# Designing a minibinder for a PTS EIIA protein

Our target is a PTS EIIA type-2 domain-containing protein from Candidatus Wallbacteria.

Target sequence: MPSIAQLLNPSLVALNVRAAEKNGAISFLCDLISQNNKCDPEPLYTTIMNRESLQSTAVGHGVAIPHARCDVTDFIVAAAVSEKGMDFSSIDKQPVNLVFLIISPKNETSRYLQMLSQIAALLSSEKNRQELISAKTPEEFIEIVKRNERR

Starting minibinder: MKKKKEKKLSEEEFEEMLEELLDVLDEVLEKSKEEDFTDKEEKELLKEMMKEMEKNYGRKFFFPNEYLSKNGDIFDVVDAYLNELMIMLIQ

A model of the two together, with the target as the first chain:
Amino acid sequence: MPSIAQLLNPSLVALNVRAAEKNGAISFLCDLISQNNKCDPEPLYTTIMNRESLQSTAVGHGVAIPHARCDVTDFIVAAAVSEKGMDFSSIDKQPVNLVFLIISPKNETSRYLQMLSQIAALLSSEKNRQELISAKTPEEFIEIVKRNERR
Amino acid sequence: MKKKKEKKLSEEEFEEMLEELLDVLDEVLEKSKEEDFTDKEEKELLKEMMKEMEKNYGRKFFFPNEYLSKNGDIFDVVDAYLNELMIMLIQ
């Protein structure tokens, strides 16, 4: 199973996202995926927003992990940083500074659940969150993930 | 006025509960293969086994959505439980 860092590339990391709230942030990331993977962003956006409407993925401490299983052939991970923060209607009422968006093929569900858990473990560390938020380039962001992810 | 305080998980507790959630999933899928369960039957057995997990850990997972009880598959339900664990770990 590829690691979080192996699934990221510089085109899928956005360090200065200007979106004010979750719809804009998720839409922006789906557009990045569309450009990188040459795919239609609308099914991705619709599926992720449907999942988000059932249960918020803003998990606290400035983190959101929007995710869905989609009609894709491979796992996709994209990330966004907003220094100002975005309104994801988080339970702790804090703005979200760090978003990891995960899209899985429908037939890879055990790996999908393991990937989500690995991202959550990475982001449970305040040190990791602060380093990621402070990254100056997409390549630095990915290197921080690579150094701190488990397995 | 204080917010309702959620009991946080250590990383070790999160890993334990995740392992048990995945073990429950594996057990349901094994029984489903043996007994040719429908998606609904798989989800109902998972929910029943998750009640026992809640009891053993002294925690309550809100079953997130009646929609998921009627629609989607067992993995959508497991995803919902995992999301609750992630909140408990990070928040």

Every structure and binding effect here is computed, not measured, and may be mistaken.

## Around the target's R51 and Q55

We begin with three binder replacements: E11N, P64R and D79S. E11 in helix 1 bonds with the target's S124 and R150, and loop residue P64 grazes its L54. D79 in helix 4 forms a salt bridge to the target's R51 and hydrogen bonds to H67 and Y112.

The modelled interface deteriorates. S79 keeps only a hydrogen bond to R51, N11 hardly reaches S124, and R64 finds no stable partner. Removing acids that face target arginines is the likely cost, so the starting design remains the current lead.

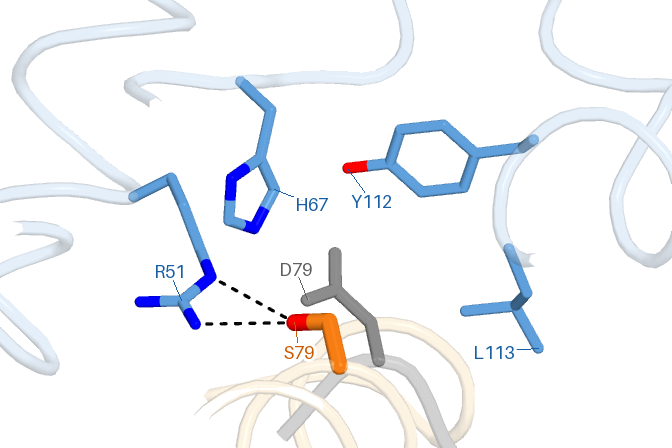
D79S beside the target's R51, H67 and Y112, with the old side chain gray, the new one orange and target residues blue. Dashes in these pictures mark polar contacts in a single prediction; the discussion ignores those that don't recur across predictions.

Next come A80V, I87K and I90F, all in helix 4. A80 shares a backbone hydrogen bond with the target's Q55, I87 leans on its V59, and I90 nestles among V59, H61, A120, L123 and S124.

This trial scores level with the current lead and is set aside. V80 adds packing on Q55, K87 bonds to the target's S56 backbone, and F90 extends to its G60 and V63. Burying part of a lysine might offset those gains, but we can't separate the effects.

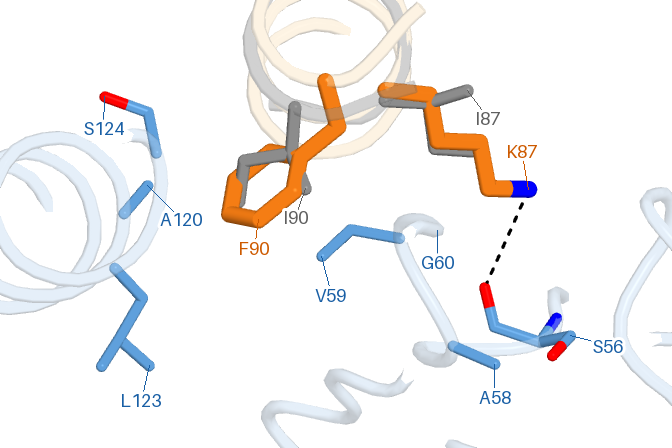
I90F and I87K near the target's S56, V59, A120 and L123.

Now take D76Q, D79W and A80Y. The binder's D76 pairs with the target's R69, D79 with R51, and A80 sits at Q55.

These replacements are predicted to diminish binding sharply. The model can't place the binder reliably, so new contacts are uncertain. Plausibly, this polar patch tolerates neither the lost charge nor the added bulk.

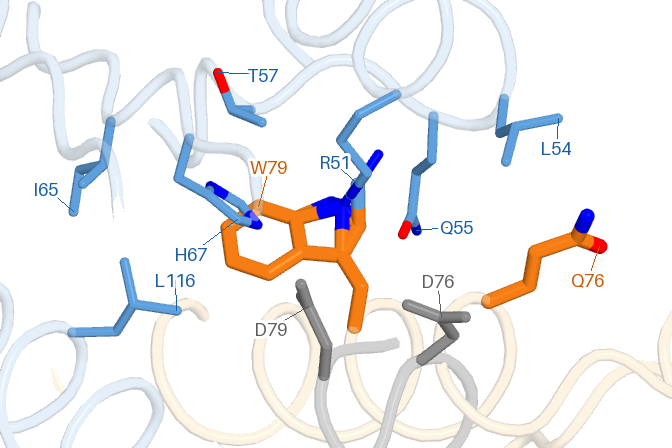
D79W and D76Q with the target's R51, Q55 and H67.

## The nonpolar contacts of helix 4

Let's try F75L, E84F and M86F. The binder's F75 rests on the target's T109, E84 hydrogen bonds to Q55, and M86 covers L116 and A120.

The combination scores below the current lead. L75 touches R69 as well as T109, but F84 can't form the hydrogen bond. F86 leaves L116 for the target's V59, V63 and I65, while the binder's I90 loses A120 and S124. Perhaps the rigid ring crowds a neighbour that flexible methionine accommodates.

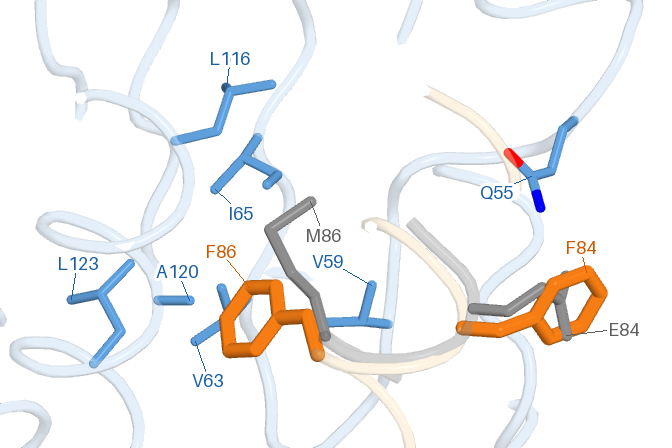
M86F and E84F among the target's Q55, V59, V63, I65 and L116.

The following trial combines L18I, V78H and L89R. These binder positions lie against the target's S117, its L113, and its A120 and S124, respectively.

Here the modelled interface deteriorates. I18 and H78 retain their partners. R89 gives up A120 and hydrogen bonds to S124, while the binder's E11 loses its own bond to that serine. We may simply be swapping one bond for another while putting polar groups on nonpolar surface.

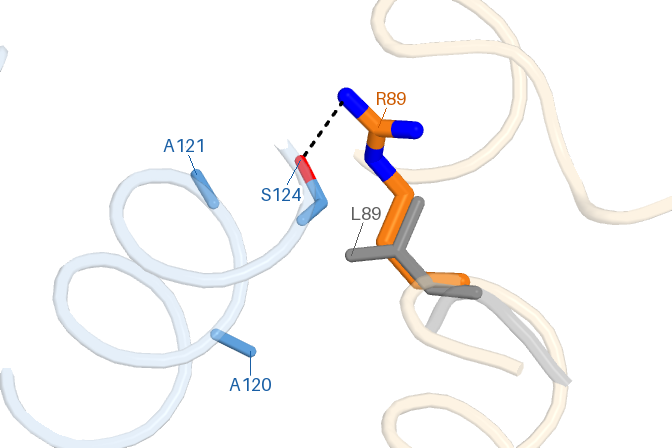
L89R beside the target's A120, A121 and S124.

What about L82F with I90L? The binder's L82 sits on the target's L113 and L116, and I90 occupies the pocket between V59 and A120.

The pair is predicted to diminish binding. F82 additionally reaches the target's S117, but the binder's V78, D79 and M86 lose contact with L113, Y112 and L116, respectively. L90 gains a backbone bond to H61 yet no longer touches A120. Both replacements are hydrophobic, which suggests that shape matters too.

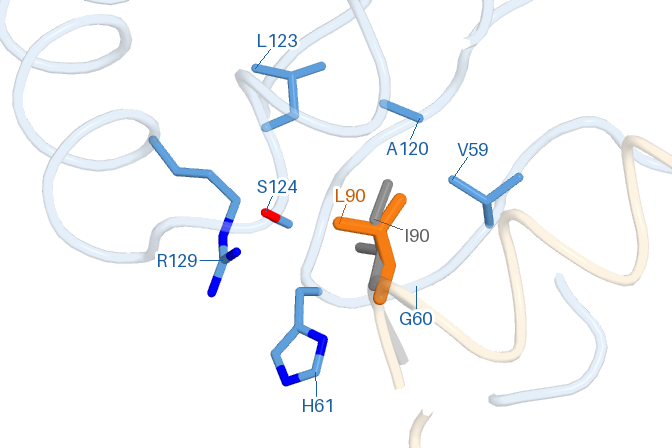
I90L with the target's V59, H61, A120, L123 and S124.

## Position 83 and the ends of the binder

We turn to F14L and N83D. F14 in helix 1 lies on the target's S117. N83, midway along helix 4, rests against its Q55 and hydrogen bonds to the S56 backbone.

This design scores far below the current lead. L14 only brushes S117. D83 gains a salt bridge to the target's R51 and a bond to Q55, but loses S56. Asparagine can donate a hydrogen bond and aspartate can't, which may matter here, although the smaller side chain at 14 could share the blame.

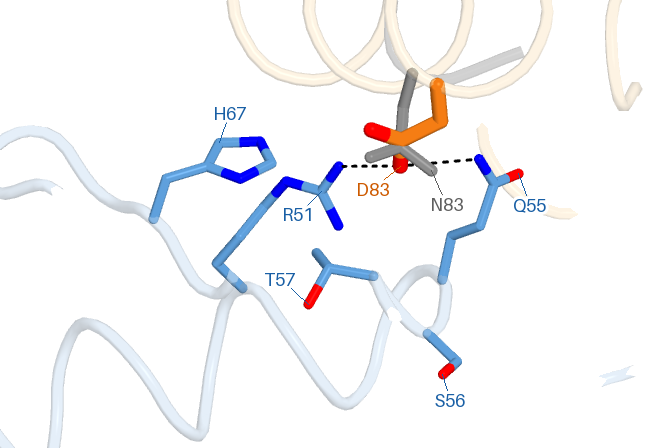
N83D near the target's R51, Q55 and S56.

At the binder's two ends, we have K3L and Q91N. K3 skims the target's I91, and Q91 skims its V59 and H61.

Predicted binding is essentially unchanged, and neither is kept. L3 has no lasting contact, while N91 meets the target's G60 and I91 and makes a backbone bond to H61. Chain ends are often mobile, so such contacts may be worth little.

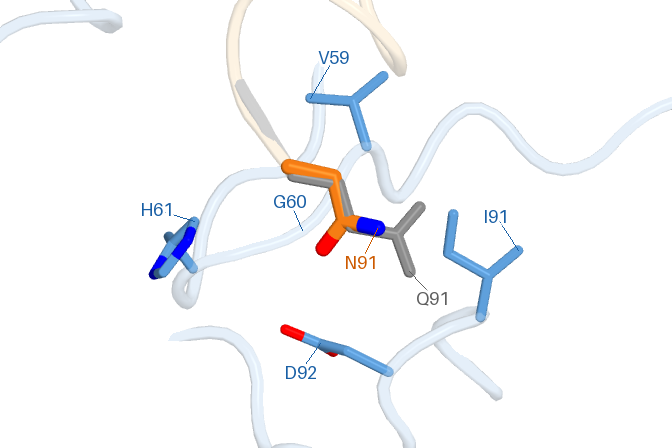
Q91N beside the target's G60, H61 and I91.

Consider N83H with L89V. Remember that the binder's N83 bonds to the target's S56 backbone, and L89 covers A120 and S124.

The modelled interface deteriorates badly. H83 lies against the target's Q55 and T57 without the S56 bond, and the shorter V89 scarcely reaches its partners. The binder's A80 and E84 also lose their bonds to Q55, and D79 its bond to Y112. The ring probably disturbs a network that asparagine fits.

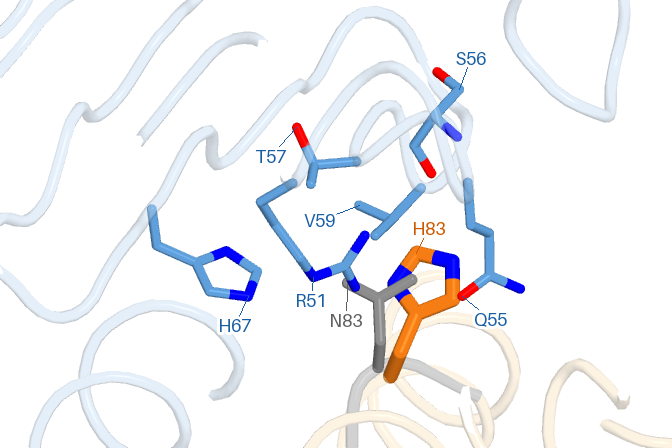
N83H among the target's Q55, S56 and T57.

Our next trial pairs K3Y with L18A. The binder's K3 only glances off the target's I91, whereas L18 presses on S117.

It scores about the same as the current lead, which stays. Y3 makes no steady contact and A18 pulls back from S117. The binder's F14 picks up the target's A120, though D79 loses Y112. Apparently a large side chain at 18 is dispensable.

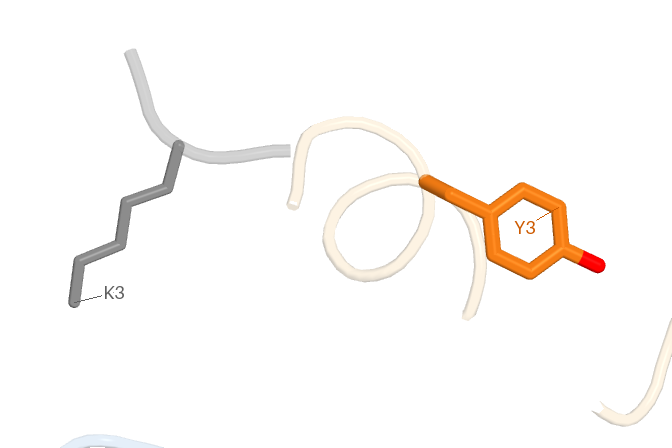
K3Y, with the old binder laid onto the new pose and no target residue close enough to draw.

## The target helix from T109 to S124

Now for L22A and L82N. These binder leucines, from helices 1 and 4, both contact the target's L113, and L82 also touches L116.

The replacements are predicted to diminish binding greatly. The binder shifts, leaving N82 without a stable partner and bringing A22 to the target's S117, A120 and A121. The leucines likely help hold both helices in register.

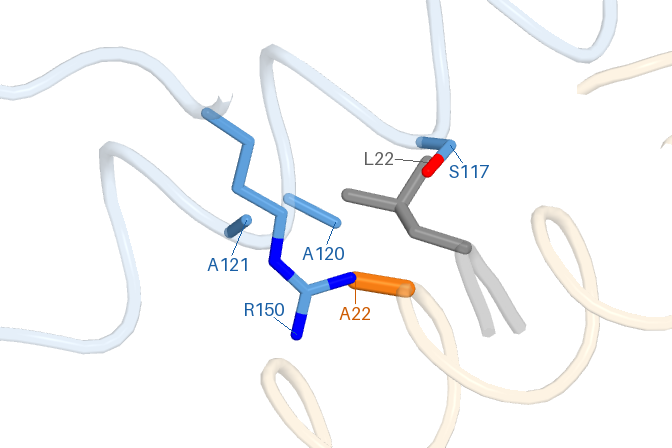
L22A near the target's S117, A120 and A121, with the old binder laid onto the new pose.

Then we try F75A with I90F, at opposite ends of helix 4. F75 contacts the target's T109, and I90 sits in the pocket beside V59.

The modelled interface improves, and this becomes the current lead. A75 touches the target's R69 and T109. F90 keeps isoleucine's partners, adds V63 and makes a backbone bond to H61. The ring may fill the pocket more fully, but I90F also appeared in a neutral trial, so it can't take sole credit.

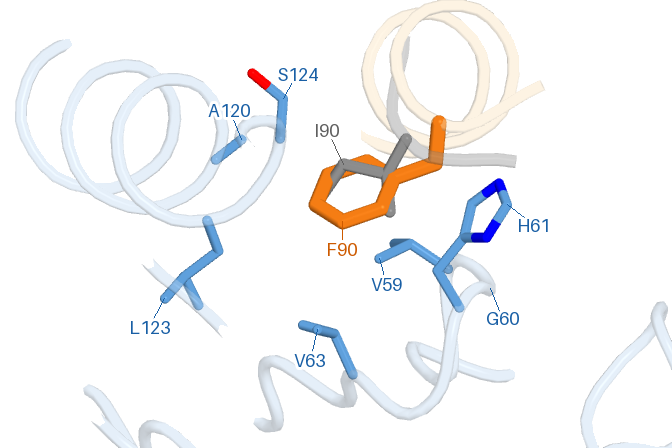
I90F among the target's V59, H61, V63, A120 and L123.

On that background come V78N, L82I and F90Q. The binder's V78 and L82 cover the target's L113, and F90 fills the pocket we just saw.

The result scores far below the current lead. The binder adopts another pose, and none of the new residues holds a contact. Putting polar amides at two hydrophobic anchors is the probable cause, leaving the effect of L82I unknown.

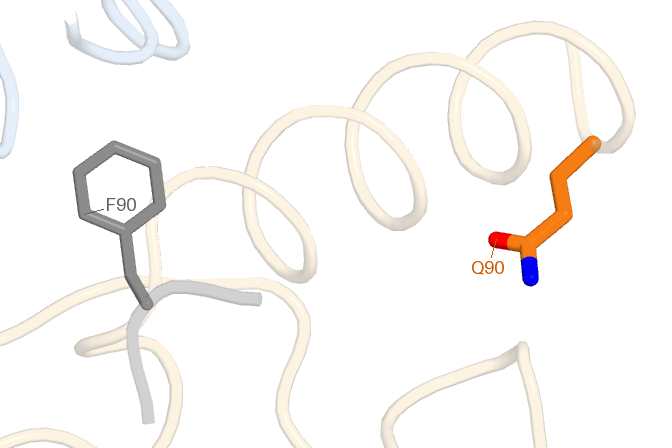
F90Q, with the old binder laid onto the new pose and no target residue within drawing range.

## The flanks near R150 and R69

Here are E15D, M53I and A80V. The binder's E15 barely reaches the target's R150, M53 in helix 2 has no steady target contact, and A80 has its backbone bond with Q55.

Together they are predicted to boost binding, and all three enter the current lead. D15 forms a salt bridge with R150. V80 adds packing against Q55, which now also hydrogen bonds to the binder's N83. Either change could help, while contacts reveal no role for I53.

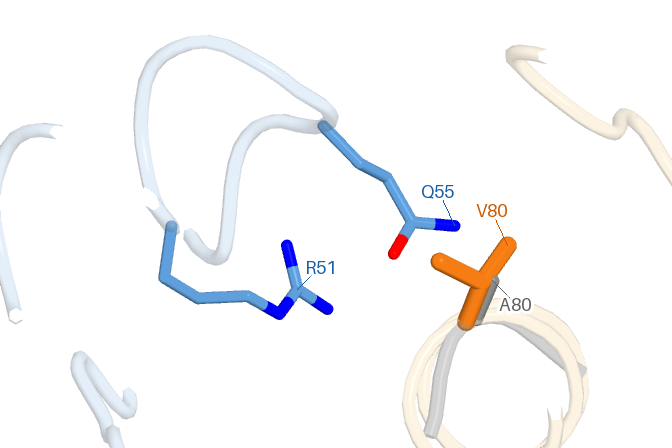
A80V beside the target's R51 and Q55.

We follow with E11R and I87V. The binder's E11 bonds with the target's S124 and R150, and I87 rests on V59.

The modelled interface holds about steady, and we keep the current lead. V87 still meets V59. R11 loses both bonds and lies against the like-charged R150. That is surprisingly well tolerated, perhaps because the binder's D15 now supplies a nearby acid.

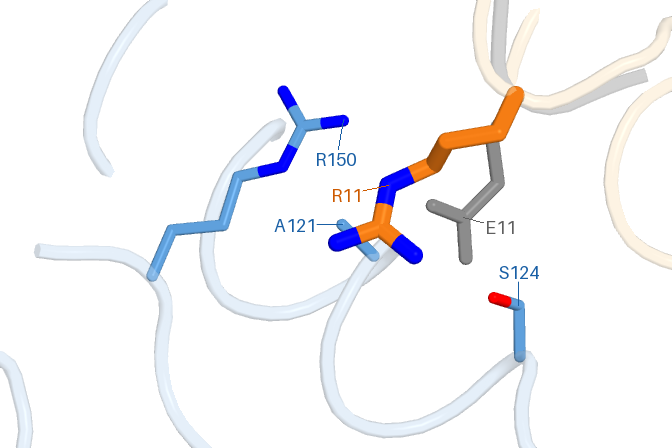
E11R with the target's S124 and R150.

Another trial brings L68F and A75F. L68 in helix 3 just grazes the target's L54, and A75 touches its R69 and T109.

This pair scores below the current lead and is dropped. F68 packs against L54 and F75 keeps alanine's partners, so the contacts don't explain the decline. Extra bulk may fit poorly at either site.

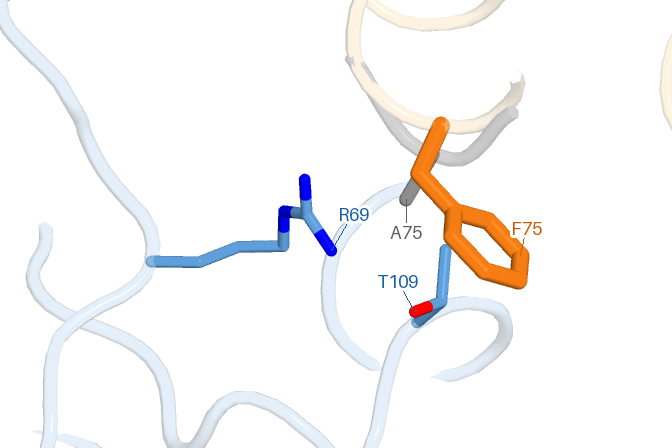
A75F beside the target's R69 and T109.

## What this target wants

The best design overall carries E15D, M53I, F75A, A80V and I90F. It scores above the start, with a confidently predicted interface.

Final sequence: MKKKKEKKLSEEEFDEMLEELLDVLDEVLEKSKEEDFTDKEEKELLKEMMKEIEKNYGRKFFFPNEYLSKNGDIADVVDVYLNELMIMLFQ

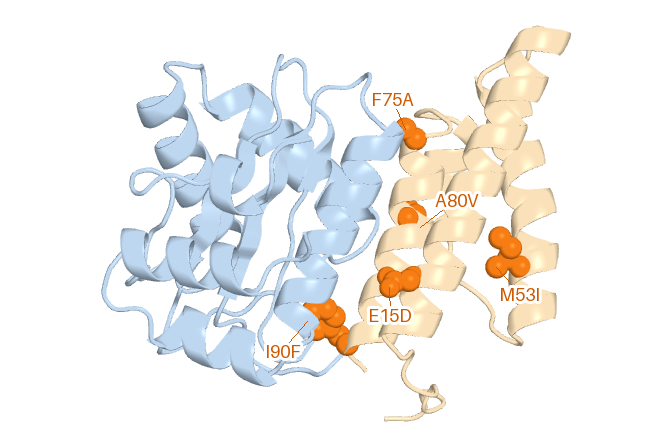
The whole final complex, with the target pale blue, the binder pale orange and side chains that differ from the start as orange spheres.

The predictions favor a binder whose helix 4 carries most of the interface. They favor hydrophobic V78, L82 and M86, supported by L22, along the target's L113, L116 and A120. Further on, they favor leucine at 89 and phenylalanine at 90, in the pocket by the target's V59 and V63.

On the polar side, the preferred designs keep the binder's D79 facing R51, D73 and D76 facing R69, and an acid facing R150. They keep N83 for the target's S56 backbone, with V80 and E84 against Q55. Alanine suffices at binder position 75, while 18, 87 and the chain ends look more permissive.

Since the replacements came in groups, these individual preferences remain inferences. The predictions argue against making the hydrophobic anchors polar, removing the acid at 79, replacing N83, or forcing aromatic rings into 79, 82 or 86.